The target was a RiboL-PSP-HEPN domain-containing protein from Pseudomonadota.

Target sequence: MSFATAEAETRERFGESRTLLAELRRGAPPPLQPLSQLQKAQRGLWLVSLYAAVERSVNASVEAALNEISAEEIKSADAISSIHCIFHFPKVQSLHSCGRGSIFDKSIALLEASSGDDILRTIDNPLAPSLQNVDSKTMHWVLGLFGASAMAASPAAQGRTNTLRERRNAVAHGRESAANVGERYTITELENMYNAGDEVVAAFSSALKDHCTSKSYLRITA

Starting sequence of the 65-residue minibinder: MRRISFEEFLAAFLKRLRSSAGGDSEDLFFDALYEASEFGFSDDEISRLARAFRAALRRRRRRRR

Here is the predicted structure of the unmutated complex.
Amino acid sequence: MSFATAEAETRERFGESRTLLAELRRGAPPPLQPLSQLQKAQRGLWLVSLYAAVERSVNASVEAALNEISAEEIKSADAISSIHCIFHFPKVQSLHSCGRGSIFDKSIALLEASSGDDILRTIDNPLAPSLQNVDSKTMHWVLGLFGASAMAASPAAQGRTNTLRERRNAVAHGRESAANVGERYTITELENMYNAGDEVVAAFSSALKDHCTSKSYLRITA
Amino acid sequence: MRRISFEEFLAAFLKRLRSSAGGDSEDLFFDALYEASEFGFSDDEISRLARAFRAALRRRRRRRR
Repeated sequence: MSFATAEAETRERFGESRTLLAELRRGAPPPLQPLSQLQKAQRGLWLVSLYAAVERSVNASVEAALNEISAEEIKSADAISSIHCIFHFPKVQSLHSCGRGSIFDKSIALLEASSGDDILRTIDNPLAPSLQNVDSKTMHWVLGLFGASAMAASPAAQGRTNTLRERRNAVAHGRESAANVGERYTITELENMYNAGDEVVAAFSSALKDHCTSKSYLRITA
Repeated sequence: MRRISFEEFLAAFLKRLRSSAGGDSEDLFFDALYEASEFGFSDDEISRLARAFRAALRRRRRRRR
């Protein structure tokens, strides 16, 4: 997956969410009329679908970054330390799951792989499990693993994106009905959620894309 | 009213940050962003929270030298 493909998928998913929001706006009752139960549920399910667009877009950006770095065929020794948690993840996993008698052997294997001539390449996305139920904290942590700059999303957009995740969890886990969640939001507040998710995803993708373009995952050497 | 002001929220956050172990700072900050969004503080107020966090981290680094 390229960044161009990831960006196209993001536009498609957020475009769908924007189209649905326009339908919710067109169908909104006059200000003095209460929402029907159907209208409340539609707003709650829309929030669930918006979060799905956010989560998929973050995952697609990470896949694009992994693919772009792998395509550069960089030697492990030439890359910054943190990125080896990603590209040598099988060795990290082996160290994590080993018995106490193997800790130093597994640690040496990881350190040798990280300083050696092996090409930075991954077949699988080792971050995929960590990107389920993603929020702004996870995005910050992932950017740190790549050695990328912090995303340029406003603190308010990050807070709203975390609220969005919590609303999706409430509906998906059955703690609240879609109608109970949706009744709390005006159309303007739904639009604020859309804009926050869009901003955060764009900032996250830009941080990864700029990182790959500048090759900031390479060690600075004289 | 029972709702706290942004200034009270910020003071409480900075107090928690000063008393935390060093490894908890980012967790406290992201929790504060979520809480601030839930309280409905303005975008400007939430930006002030972020600036205060960064300033507090810089002071902590200087003291560790």

No experiment stands behind these structures or binding outcomes; all are computed predictions.

## Variant 1: Asp27→Gln

Asp27, in the binder's second helix, formed a salt bridge with Lys137 of the target. For binding, Asp27→Gln was predicted to be very harmful, and the starting design remained the parent sequence. The variant could not be placed on the target with confidence, so its contacts were unknown. Glutamine is longer than aspartate and uncharged, and the loss of a negative charge opposite the lysine was the likely cause.

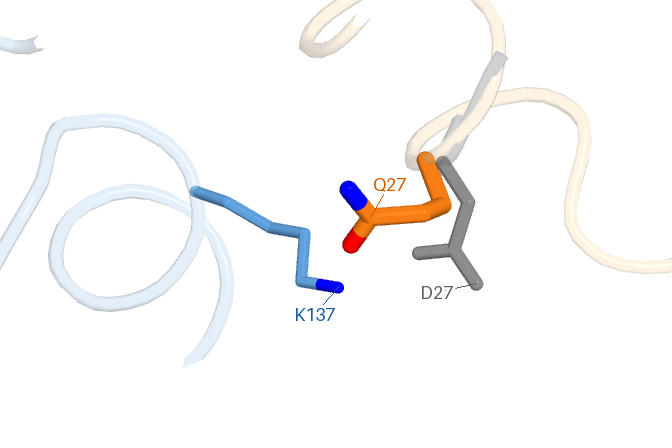
Asp27→Gln laid onto the parent's pose beside target Lys137, with the old side chain in gray, the new one in orange and the target in blue. These views use one predicted model apiece and draw its polar contacts as dashes; a bond that most other predictions lack is treated as absent in the text.

## Variant 2: Leu33→Phe

Further along the second helix, Leu33 rested against target Pro155. Judged against the parent sequence, the Leu33→Phe variant had a far looser predicted hold on the target, and leucine was kept. No reliable binding arrangement emerged. Aromatic rings often stack well on proline, but here a rigid ring may have needed more room than the site allowed.

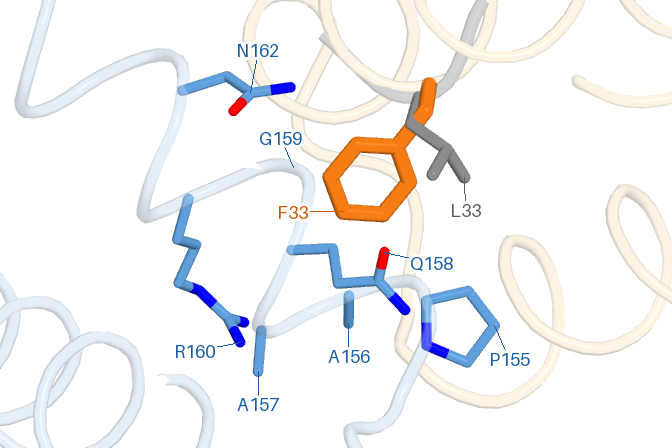
Leu33→Phe laid onto the parent's pose, with target residues Pro155 through Arg160 and Asn162.

## Variant 3: Asp43→Asn

In the binder's third helix, Asp43 lay against target Ala156 and formed a salt bridge with target Arg160. Put simply, Asp43→Asn was predicted to make the binder stick far less tightly, and the edit was dropped. The position of the variant on the target was uncertain. Because asparagine keeps nearly the size and shape of aspartate, the result pointed to charge as the property that mattered beside Arg160.

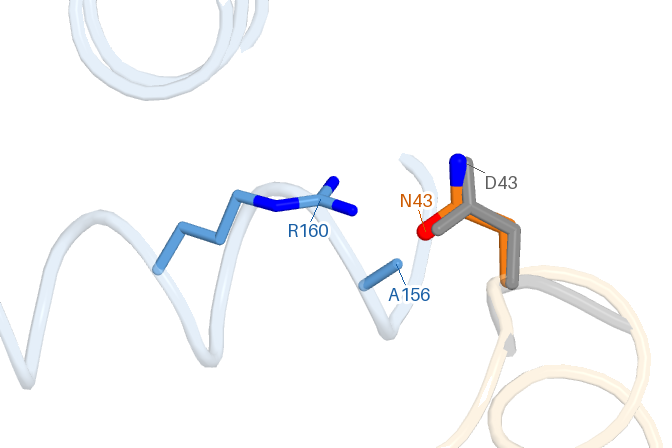
Asp43→Asn laid onto the parent's pose, with target Ala156 and Arg160.

## Variant 4: Tyr34→Thr

Tyr34, in the second helix, lay across target Asn162, Thr163 and Glu166. Under Tyr34→Thr, the computed affinity moved sharply upward, and this variant became the parent sequence.

Threonine touched only Asn162, but it also formed a hydrogen bond with that residue. One helical turn away, binder Glu38 gained close contact with target Thr163. A small hydroxyl-bearing side chain probably suited this polar patch better than a bulky ring, and may have let its neighbor settle closer.

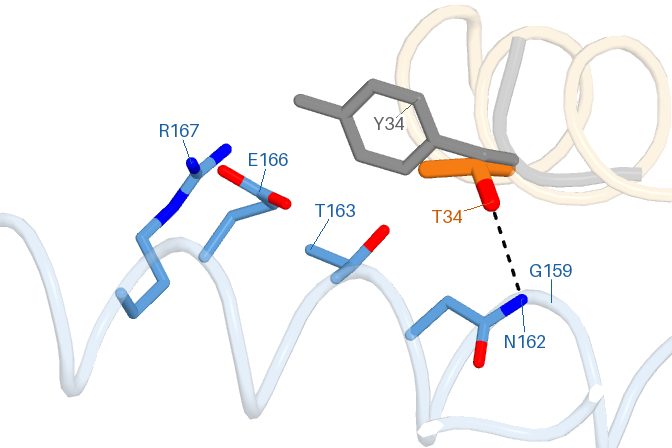
Tyr34→Thr with target Gly159, Asn162, Thr163, Glu166 and Arg167.

## Variant 5: Leu33→Phe

With Thr34 now beside it, binder Leu33 still contacted target Pro155 and was again changed to phenylalanine. The computed verdict was a probable large loss of affinity, so the parent sequence stood. The modelled complex was too uncertain to assign contacts. Shrinking the adjacent side chain had apparently done nothing to accommodate a ring at position 33.

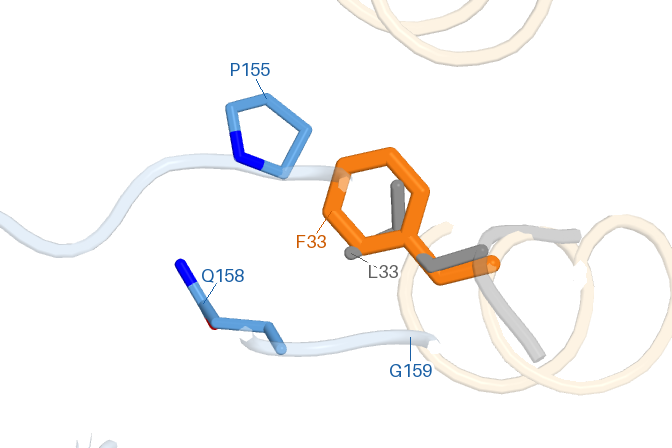
Leu33→Phe with target Pro155, Gln158 and Gly159.

## Variant 6: Phe30→Tyr

Phe30, in the second helix, sat against target Ser136, Lys137 and His140. For predicted binding, Phe30→Tyr was essentially inconsequential, and it was not carried forward. Tyrosine met the same target residues. The ring common to both side chains presumably supplied the contact, while the added hydroxyl brought no evident benefit or penalty.

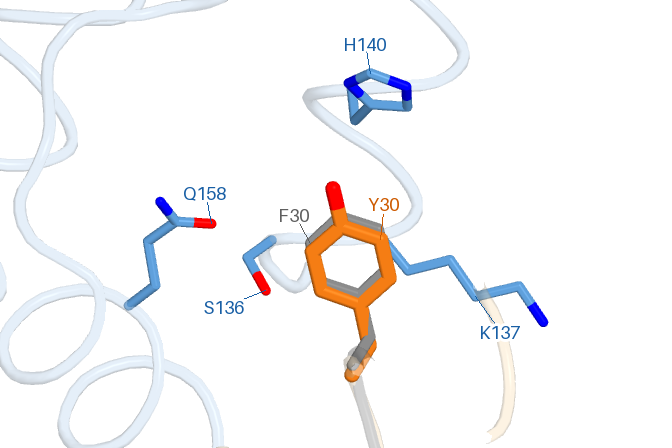
Phe30→Tyr with target Ser136, Lys137, His140 and Gln158.

## Variant 7: Ile46→Val

Ile46, in the third helix, made nonpolar contact with target Pro155 and Ala156. Compared with the parent sequence, the Ile46→Val variant had a firmer modelled hold, and Val46 was carried forward alongside Thr34.

Valine touched the same residues, so the contacts did not explain the gain. Both side chains branch at the β-carbon, but valine is one carbon smaller and may have fitted more easily between the binder and target helices.

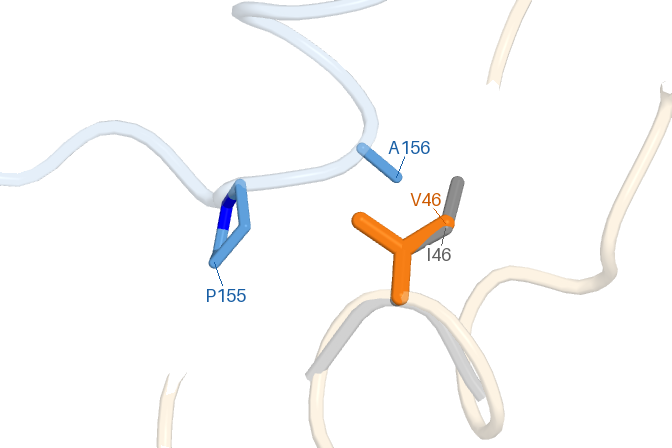
Ile46→Val with target Pro155 and Ala156.

## Variant 8: Phe30→Tyr

In the parent sequence carrying Thr34 and Val46, Phe30 still lay against target Ser136, Lys137 and His140. In plain terms, Phe30→Tyr was expected to leave the binder sticking much as before, and phenylalanine stayed. This time tyrosine contacted Lys137 and His140 but not Ser136, which suggested that the serine contact contributed little by itself.

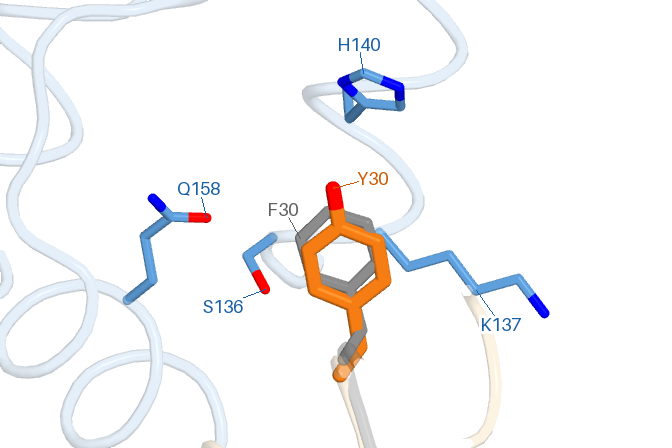
Phe30→Tyr beside target Ser136, Lys137, His140 and Gln158.

## Variant 9: Leu33→Phe

Binder Leu33 now shared target Pro155 with Val46 of the neighboring helix. Under Leu33→Phe, the predicted affinity fell steeply, and the edit was discarded. Once more, no dependable placement on the target was found. If crowding was the difficulty, the smaller residue at position 46 had not relieved it.

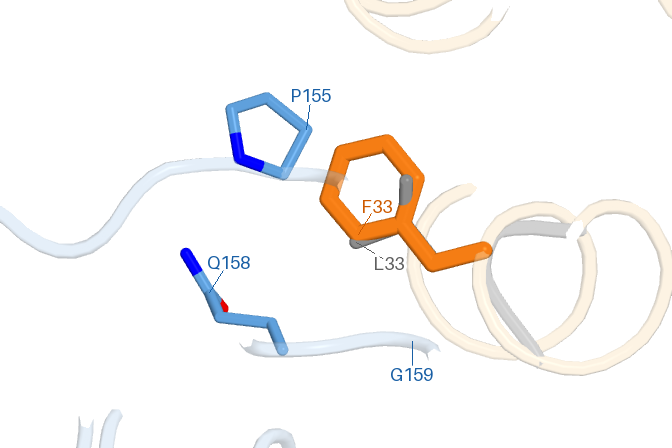
Leu33→Phe beside target Pro155, Gln158 and Gly159.

## Variant 10: Thr34→Phe

Binder Thr34 touched target Asn162 and was hydrogen-bonded to it. The prediction for Thr34→Phe read as a probable loss of affinity, and threonine was retained.

Phenylalanine spread over target Asn162, Thr163 and Glu166, as the original tyrosine had. The hydrogen bond disappeared, as did the close packing of binder Glu38 against Thr163. Both aromatic residues thus reached more of the target than threonine yet fared worse, suggesting that a compact polar fit mattered more here than broad coverage.

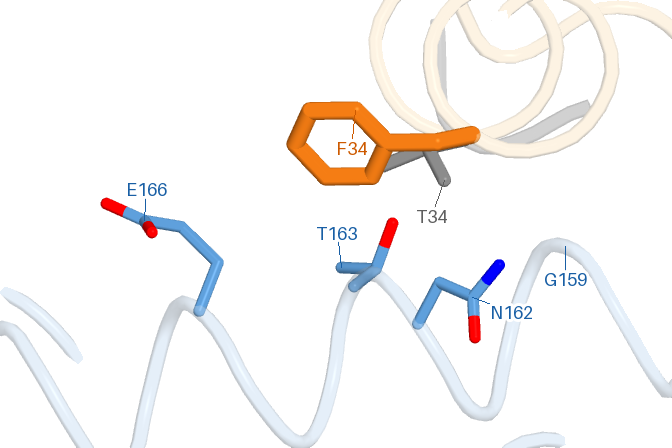
Thr34→Phe with target Gly159, Asn162, Thr163 and Glu166.

## Variant 11: Glu26→Ser

Glu26, in the second helix, leaned on target His140 and formed a hydrogen bond with it. For binding to the target, Glu26→Ser was computed to be of little consequence, and the parent sequence was unchanged. The short serine only grazed His140, and the hydrogen bond was gone. That bond may have been worth little, as is common when polar groups can bond with water instead.

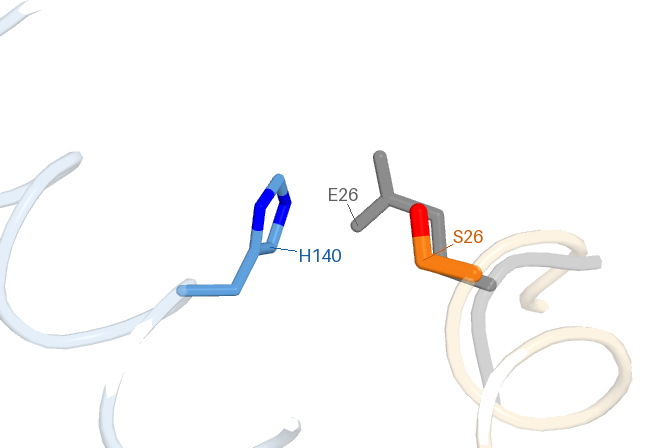
Glu26→Ser with target His140.

## Variant 12: Leu33→Thr

Leu33, the second helix's contact with target Pro155, was next replaced by the smaller, polar threonine. Set against the parent sequence, this variant's predicted grip was far looser, and it was not kept.

Threonine merely brushed target Pro155 and Gly159, and contacts shifted elsewhere. Binder Phe29 came against Pro155, binder Asp31 formed a salt bridge with target Lys137, and binder Phe30 lost contact with target Ser136. The new interactions evidently did not compensate. Together with the phenylalanine variants, this implied that position 33 needed a nonpolar side chain of about leucine's size and shape.

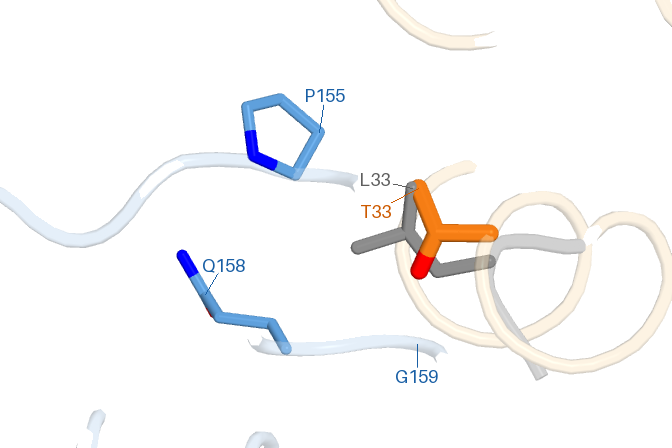
Leu33→Thr with target Pro155, Gln158 and Gly159.

## Variant 13: Phe29→Tyr

Phe29, in the second helix, had no consistent contact with the target in the parent sequence. Put simply, Phe29→Tyr was predicted to make the binder stick more tightly, and Tyr29 joined Thr34 and Val46 in the parent sequence.

Tyrosine made only glancing contact with target Pro155, too little to explain the gain. Its hydroxyl may have suited a partly exposed position at the rim of the interface, but this remained conjecture.

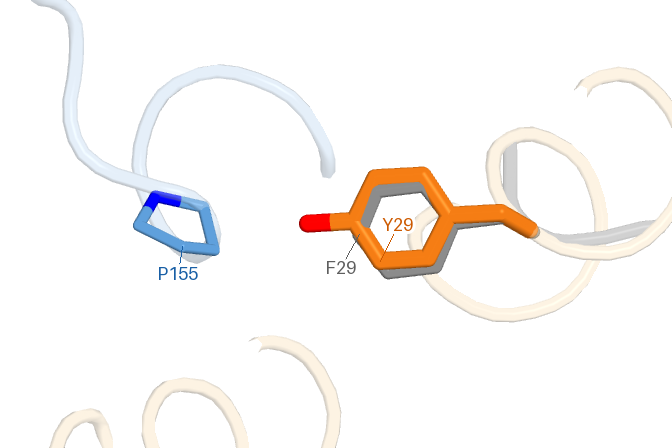
Phe29→Tyr with target Pro155.

## Variant 14: Val46→Ile

Binder Val46 rested on target Pro155 and Ala156, and Val46→Ile restored the starting residue in the presence of Tyr29. Under this edit, the modelled affinity moved downward, so valine stayed. Isoleucine had the same partners, and again the contacts offered no explanation. Valine had nevertheless been favored in both directions of the exchange, consistent with a preference for less bulk at this position.

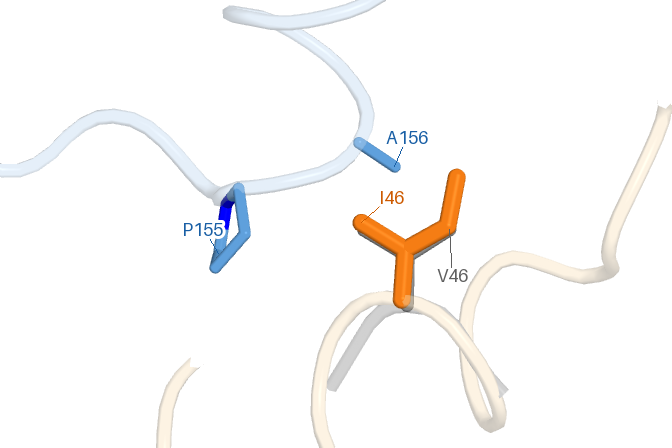
Val46→Ile with target Pro155 and Ala156.

## Variant 15: Phe30→Tyr

Binder Phe30, now next to Tyr29 and still against target Ser136, Lys137 and His140, was changed to tyrosine. The computed reading was probably no real difference in affinity, and the parent sequence was retained. Tyrosine preserved all of those contacts. In every background tested, the site appeared indifferent to a hydroxyl on the ring.

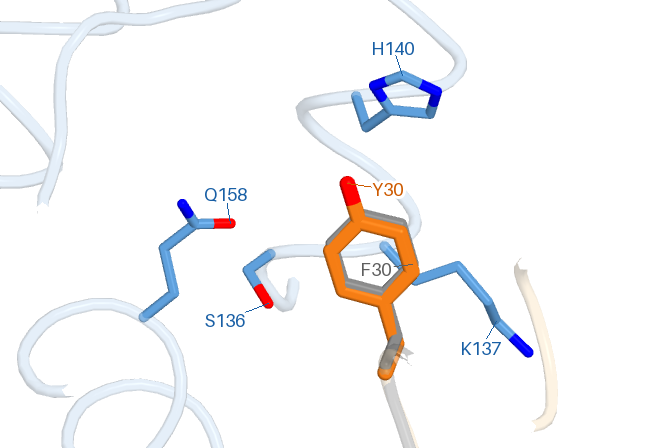
Phe30→Tyr near target Ser136, Lys137, His140 and Gln158.

## Variant 16: Ala21→Asp

Ala21 lay in a binder loop and made no lasting contact with the target. For predicted binding, Ala21→Asp made no appreciable difference, and it was not adopted. Aspartate found no steady partner either, so its charge was probably too far from the target's basic residues to matter.

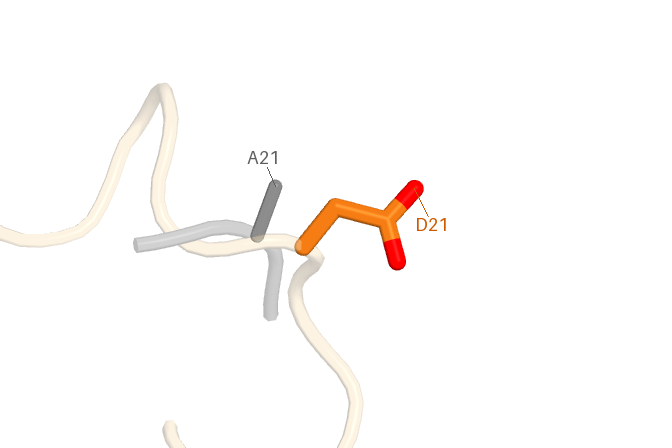
Ala21→Asp, with no target residue close enough to be drawn.

The best design overall carried Phe29→Tyr/Tyr34→Thr/Ile46→Val. It was predicted to bind far better than the starting design, and its interface was modelled with confidence.

Final sequence: MRRISFEEFLAAFLKRLRSSAGGDSEDLYFDALTEASEFGFSDDEVSRLARAFRAALRRRRRRRR

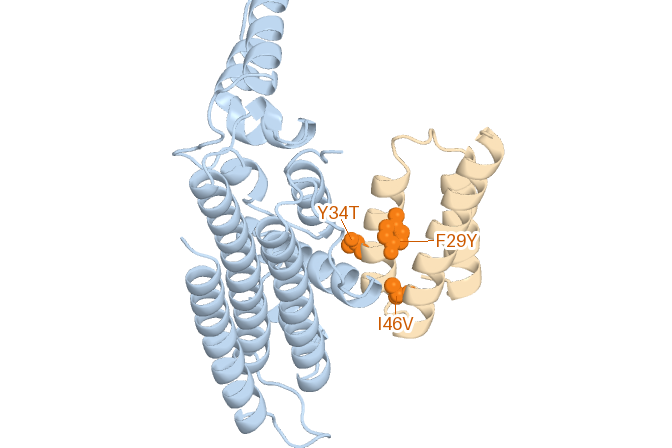
The final complex, with the target in pale blue, the binder in pale orange and the side chains of Phe29→Tyr/Tyr34→Thr/Ile46→Val as orange spheres.

Taken together, the predictions favored a binder whose second and third helices combined acidic anchors with a closely fitted nonpolar patch. Binder Asp27 paired with target Lys137, and binder Asp43 with target Arg160; a neutral amide at either position was very costly. Around target Pro155 and Ala156, the preferred binder residues were leucine at 33 and valine at 46, with the unedited Ala50 also touching the proline. Tyrosine was favored over phenylalanine at nearby position 29, for unclear reasons.

Opposite target Asn162, the predictions favored a small hydrogen-bonding residue, threonine, at binder position 34. Binder Ser37 hydrogen-bonded to target Thr163 and the backbone of Gly159, while binder Glu38 engaged target Thr163 and Arg167, although neither position was tested by an edit. Near target His140 the binder had more freedom, accepting phenylalanine or tyrosine at 30 and glutamate or serine at 26. The changes to avoid, by these predictions, were loss of charge at 27 or 43, phenylalanine or threonine at 33, an aromatic ring at 34 and the bulkier isoleucine at 46.